Q: The target is a STAS domain-containing protein from Actinomycetes.

Target sequence: MGLAGARGVVRLVNTSGRGVLCLAGDVTEQVVAEFHTDHGREPHPVDAVDAGSVTAPSPAALDLVLDHLDAAARQGRVITVRRSPAVVRLLATARRT

Starting minibinder sequence: SVFVGFPMTLRQSTPELLAGLEQQLAELRALDLARFSPRDRREIERAIRTTEMFIARIRARAA

The predicted pose of the binder on its target:
């Protein structure tokens, strides 16, 4: 049982009053709905989104990310979208001499 | 490192995110899969699919 097909998670990791929206695994409509139950439907003030470990994003998961980006843009804030560590490693491997 | 090659600006977040995802997709598709292990090939293919899904959703919301 690899990461593919594992029940996903959405978390807010909060440091210093600014947060990171973290998504991983199979982020289904139900996973997003549970996140909204726990944290409300309104986008949170985050500095970054980390979706690099998502294996199967649902349309709801994609909307969650984009809603946070759109909210940050309306507030004139900079958001960092983090690339998957696996993607970074694979591209770096291709560049080695 | 968690942020490489994805410039984000507050005032142009969606268009710049789209451009960065399209660049990432091109980089991933350019990889020579024959040089990677079967596990890494699966990771590359997953990354391509995930990147494609984000691009498609951004475009659908902009339409």
């Amino acid at each position: 049982m690899g990461l593919a097909g594992a029940r996903g998670v959405v978390r807010l990791v909060n440091t210093s009053g600014r947060g990171v929206l973290c998504l991983a695994g199979d982020v289904t409509e139900q996973v997003v709905a549970e996140f909204h139950t726990d944290h409300g439907r309104e986008p949170h003030p985050v500095d970054a989104v980390d979706a690099g470990s998502v294996t199967a994003p649902s349309p709801a998961a994609l909307d969650l990310v984009l809603d946070h980006l759109d909210a940050a843009a309306r507030q004139g804030r900079v958001i960092t979208v983090r690339r998957s560590p696996a993607v970074v490693r694979l591209l770096a491997t291709a560049r080695r001499t | 490192s968690v942020f490489v090659g994805f410039p984000m600006t507050l005032r142009q977040s969606t268009p710049e995110l789209l451009a960065g995802l399209e660049q990432q997709l091109a980089e991933l598709r350019a990889l020579d899969l024959a040089r990677f292990s079967p596990r890494d090939r699966r990771e590359i293919e997953r990354a391509i699919r995930t990147t494609e899904m984000f691009i498609a959703r951004i475009r659908a919301r902009a339409a």

A: All structures and effects on binding here are computed predictions, not measurements.

Q: The first trial changes binder Arg61 to Pro. In helix 2, this arginine forms salt bridges with target Asp63, Asp67 and Asp70 and rests against Leu66. What happens?

A: Predicted binding is greatly reduced, and the binder cannot be placed reliably. Proline removes the charge facing that acidic patch and probably disturbs the helix too.

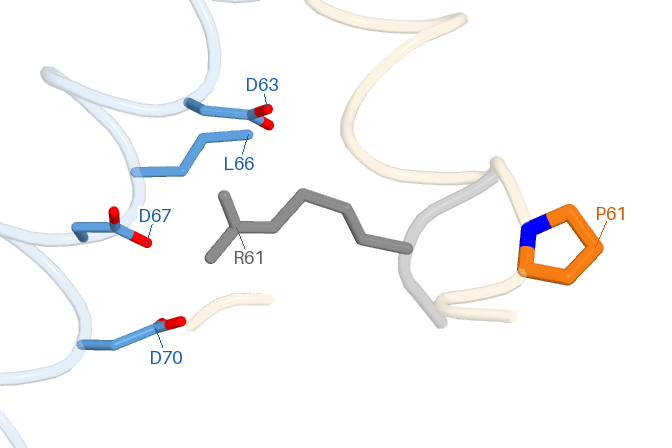
Binder Arg61 to Pro, with the old side chain gray, the new one orange, and target Asp63, Leu66, Asp67 and Asp70 blue. Dashes in these pictures mark polar contacts in a single prediction; the discussion ignores those that don't recur across predictions.

Q: Binder Arg57, a turn earlier, lies against target Leu62 and Leu66 and pairs with Asp63. What about Arg57 to Val?

A: The calculation disfavors it and gives no dependable pose. Valine is short and uncharged, so it presumably loses both the reach and the salt bridge.

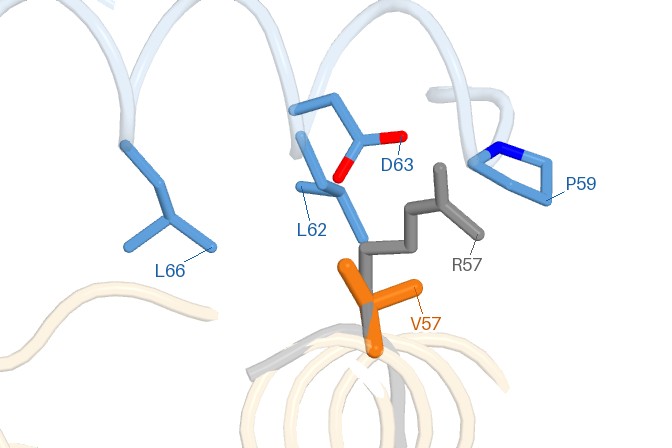
Binder Arg57 to Val, with target Leu62, Asp63 and Leu66.

Q: And Met53 to Tyr, where binder helix 2 touches target Pro57 and Leu62?

A: That variant is less likely to bind, by the model. Its placement is uncertain, but a rigid ring may fit poorly where flexible methionine can adapt.

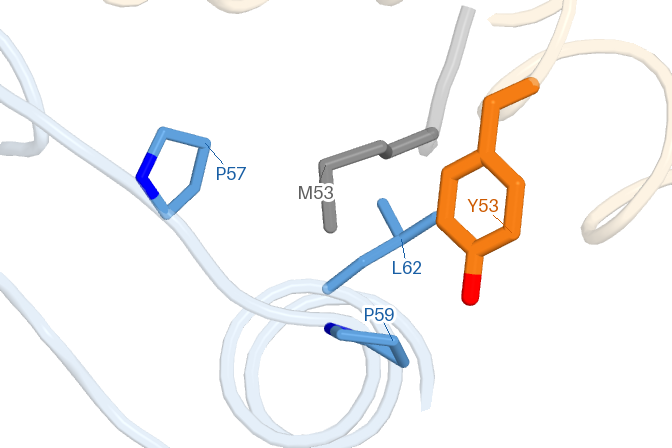
Binder Met53 to Tyr, with target Pro57, Pro59 and Leu62.

Q: Next come Phe54 to Met and Ile58 to Gln together. The binder's phenylalanine contacts target Leu62 and Val65, and its isoleucine contacts target Leu66.

A: The modelled interface deteriorates sharply, leaving no convincing pose. Losing a ring and adding a polar amide probably weakens the cover over this hydrophobic patch, though the effects cannot be separated.

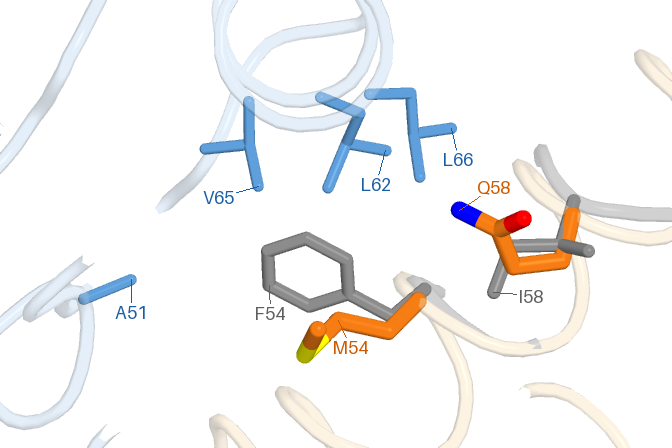
Binder Phe54 to Met and Ile58 to Gln, with target Leu62, Val65 and Leu66.

Q: Back at the target's aspartates and Leu66, how does binder Arg61 to Phe fare?

A: It is strongly disfavored by the calculation, with no settled placement. A ring could in principle lie against leucine, but it offers the aspartates no opposite charge.

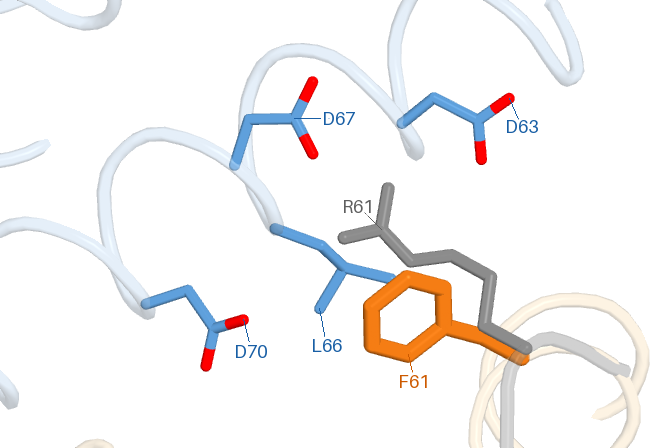
Binder Arg61 to Phe, with target Asp63, Leu66, Asp67 and Asp70.

Q: Another trial combines Leu31 to Ile, in a binder loop touching target Leu91, with Arg57 to Trp, at the contact with target Leu62, Asp63 and Leu66. The result?

A: Predicted binding is reduced, and no reliable complex emerges. As with valine, losing the charge at position 57 is a plausible cause, although the loop replacement may contribute.

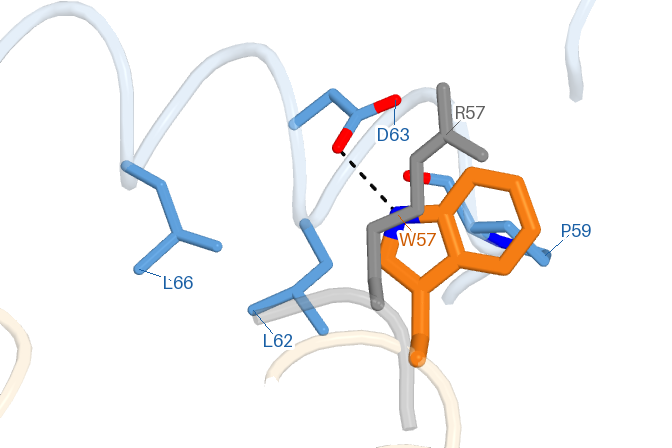
Binder Arg57 to Trp, with target Leu62, Asp63 and Leu66.

Q: Binder Arg11 sits in a loop with no consistent target contact. What does Arg11 to Lys do?

A: Predicted binding is essentially unchanged, so the starting sequence remains the working design. Lysine keeps the charge and only grazes target Ala73, apparently adding little.

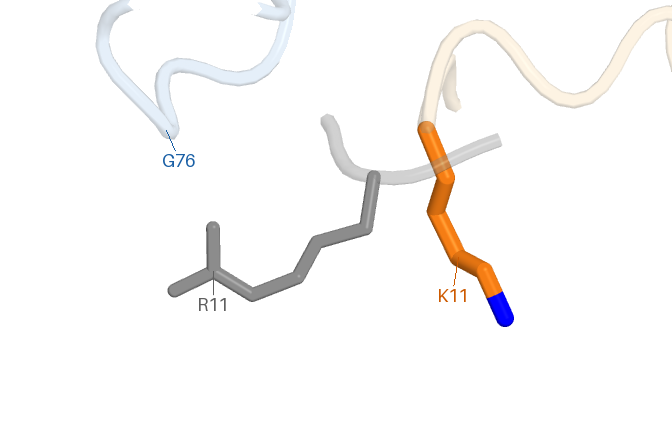
Binder Arg11 to Lys, with target Gly76.

Q: What about Val2 to Pro? This valine, in the binder's opening loop, brushes target Val81, Arg82 and Arg83.

A: The modelled interface improves, and this becomes the working design. The pose shifts, yet Pro2 makes no lasting target contact, so its contacts do not explain the gain. Proline may restrict the loop's motion.

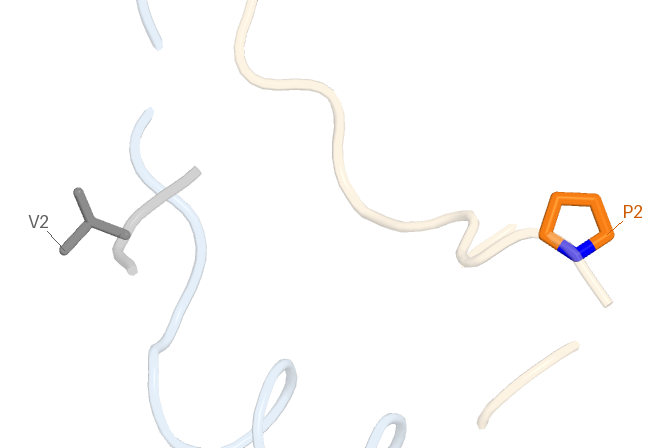
Binder Val2 to Pro, with no target residue close enough to be drawn.

Q: In that design, Glu27 of binder helix 1 leans on target Leu91. How does Glu27 to Asp compare?

A: By the model, it is less likely to bind. Aspartate scarcely reaches Leu91, and binder Phe54 loses its packing against target Val65 and Leu66. The side chain may simply be too short.

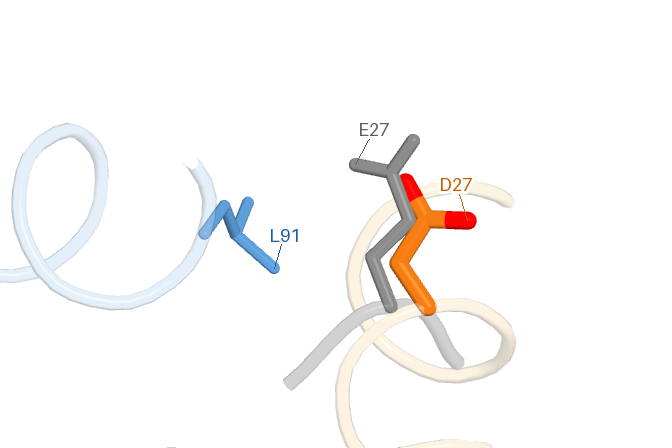
Binder Glu27 to Asp, with target Leu91.

Q: Suppose Arg11 to Val comes with Glu27 to Arg. Binder Arg11 now rests on target Val78, and Glu27 on target Leu91.

A: Predicted binding stays about level, and neither replacement is kept. Val11 makes a backbone hydrogen bond with target Ile79 and touches Val81, while binder Pro7, Met8 and Thr9 gain contacts along the same stretch. Arg27 still reaches target Leu91 but sits near the like charge of target Arg83. Gains and repulsion may cancel.

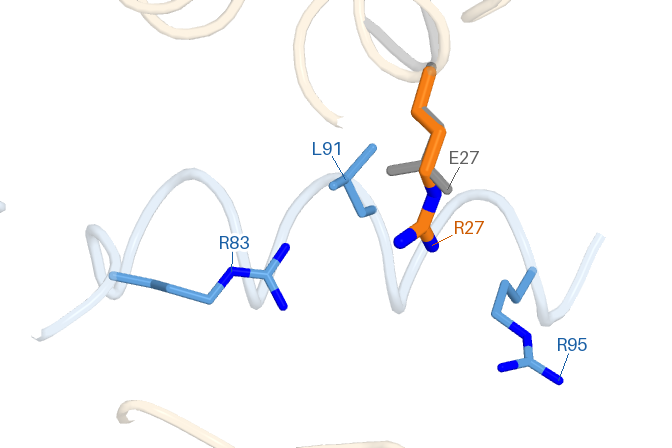
Binder Glu27 to Arg, with target Arg83, Leu91 and Arg95.

Q: Binder Arg61 retains its salt bridges and packing, and also hydrogen bonds to the backbone of target Asp63. What of Arg61 to Asn?

A: Affinity is expected to fall steeply, and the model finds no trustworthy pose. With proline, phenylalanine and now a neutral polar residue all disfavored, the position seems to need a long, positive side chain.

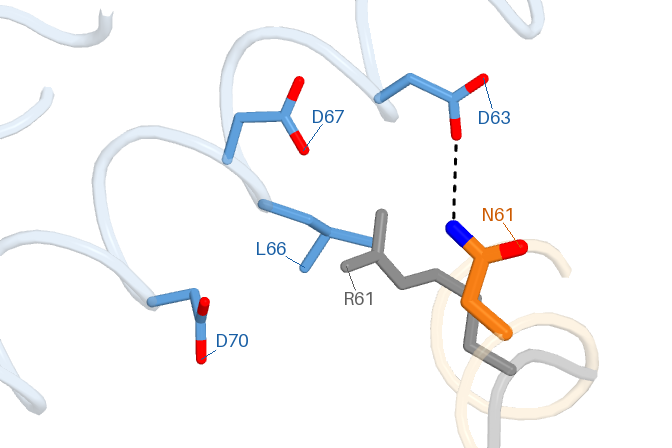
Binder Arg61 to Asn, with target Asp63, Leu66, Asp67 and Asp70.

Q: Next are Phe3 to Trp and Ser13 to Pro. Binder Phe3 skims target Val88 from the opening loop, while Ser13, in binder helix 1, has no stable target contact.

A: The pair is favored by the calculation and joins the working design. Trp3 has no steady partner, but Pro13 nestles against target Leu69, Ala73 and Ile79. Binder Leu10 gains contact with target Val81, while binder Phe54 loses target Leu66. The proline's nonpolar packing is a plausible reason, though neither replacement is tested alone.

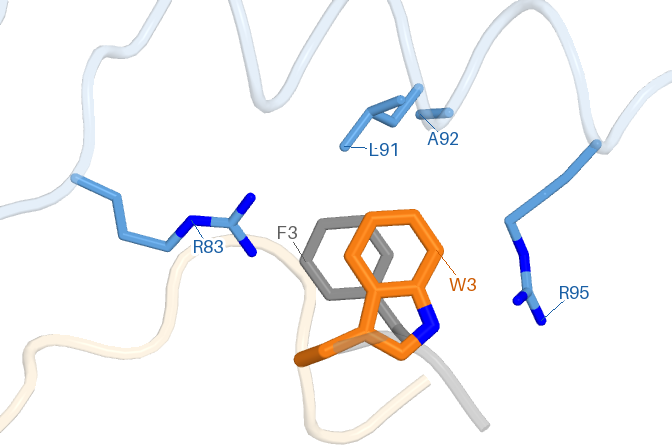
Binder Phe3 to Trp, with target Arg83, Leu91, Ala92 and Arg95.

Q: Binder Pro7 lies in a strand, lightly touching target Thr80 and Val81. What follows from Pro7 to Glu?

A: Predicted binding is improved, and the replacement is carried forward. Glu7 lies against target Thr80 and Arg82, forming a salt bridge with the latter. Binder Trp3 and the Gly5 backbone now engage target Arg83, and binder Phe54 regains target Leu66. The gain could come from the charge or from removing a proline, which suits strands poorly.

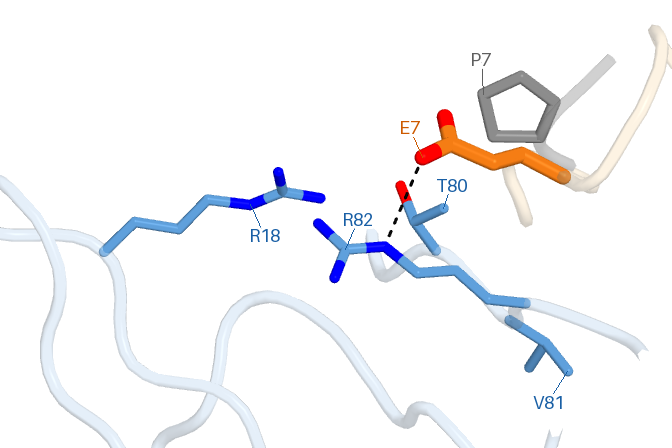
Binder Pro7 to Glu, with target Thr80, Val81 and Arg82.

Q: In the same strand, binder Leu10 pairs its backbone with target Ile79 and packs against Ile79 and Val81. How about Leu10 to Ile?

A: The modelled interface deteriorates severely. Isoleucine keeps those contacts, but others vanish: binder Gly5 with target Arg83, binder Pro13 with target Ile79, and the hydrogen bond from binder Thr14 to target Asp70. Branching nearer the backbone may displace the neighbors, though the local contacts do not explain so large a drop.

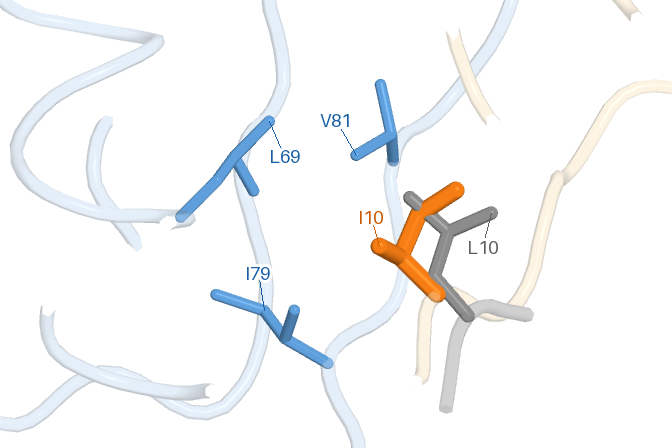
Binder Leu10 to Ile, with target Leu69, Ile79 and Val81.

Q: And Phe54 to Glu, where the binder's ring covers target Leu62, Val65 and Leu66?

A: This variant is far less likely to bind, by the model, and has no well-defined pose. Burying a carboxylate among nonpolar side chains is probably costly.

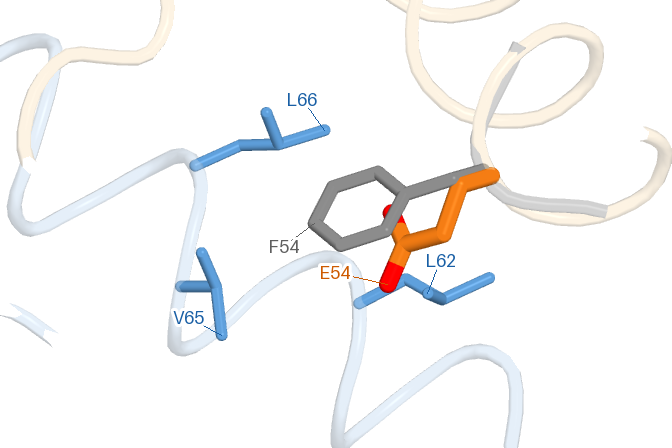
Binder Phe54 to Glu, with target Leu62, Val65 and Leu66.

Q: What does binder Glu7 to Ala do, given the glutamate's contact with target Thr80 and salt bridge to Arg82?

A: Predicted binding is about the same, and the working design keeps Glu7. Alanine only brushes target Thr80, Val81 and Arg82. Binder Leu17 picks up target Val81, while binder Phe54 loses target Leu66. The salt bridge thus looks dispensable, suggesting that the earlier gain owes more to removing proline.

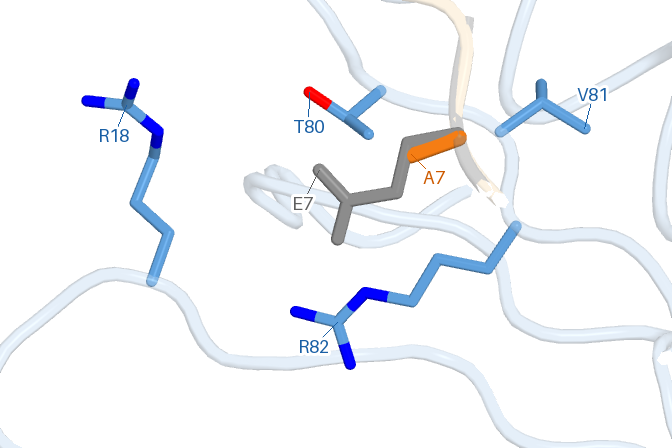
Binder Glu7 to Ala, with target Thr80, Val81 and Arg82.

Q: Which design comes out best overall?

A: The one carrying Val2 to Pro, Phe3 to Trp, Pro7 to Glu and Ser13 to Pro. Its predicted binding is greatly improved over the start, and its interface is modelled with confidence.

Final sequence: SPWVGFEMTLRQPTPELLAGLEQQLAELRALDLARFSPRDRREIERAIRTTEMFIARIRARAA

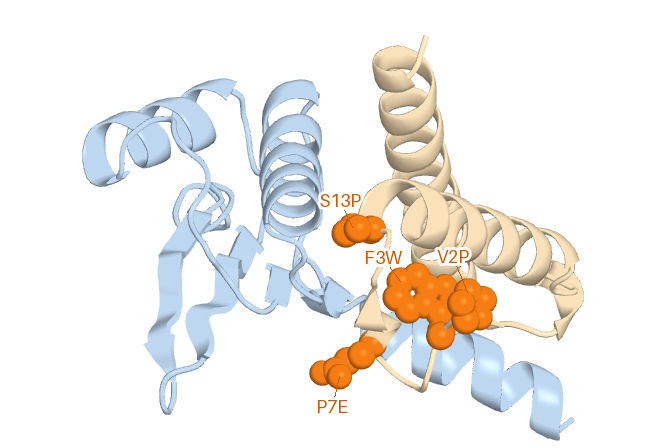
The whole final complex, with the target pale blue, the binder pale orange, and side chains that differ from the start as orange spheres.

Q: So what does this target want from a binder?

A: On binder helix 2, the predictions favor long, positive side chains, Arg57 and especially Arg61, facing the target's patch of Asp63, Asp67 and Asp70. Beside them, hydrophobic Met53, Phe54 and Ile58 cover target Pro57, Leu62, Val65 and Leu66.

They also favor a binder segment that pairs its backbone with target Ile79, Val81 and Arg83, with leucine at position 10 and either glutamate or alanine at 7. Around it, Pro2 is preferred, as are Trp3 and Pro13 taken together. Binder position 27 seems to need enough length to reach target Leu91, part of a Leu90 and Leu91 surface also contacted by binder Leu28, Leu31, Phe36 and Ile44.

In the binder, the predictions argue against neutral residues at 57 or 61, negative charge at 54, tyrosine at 53, a shorter side chain at 27, and proline at 7 or isoleucine at 10 within the strand.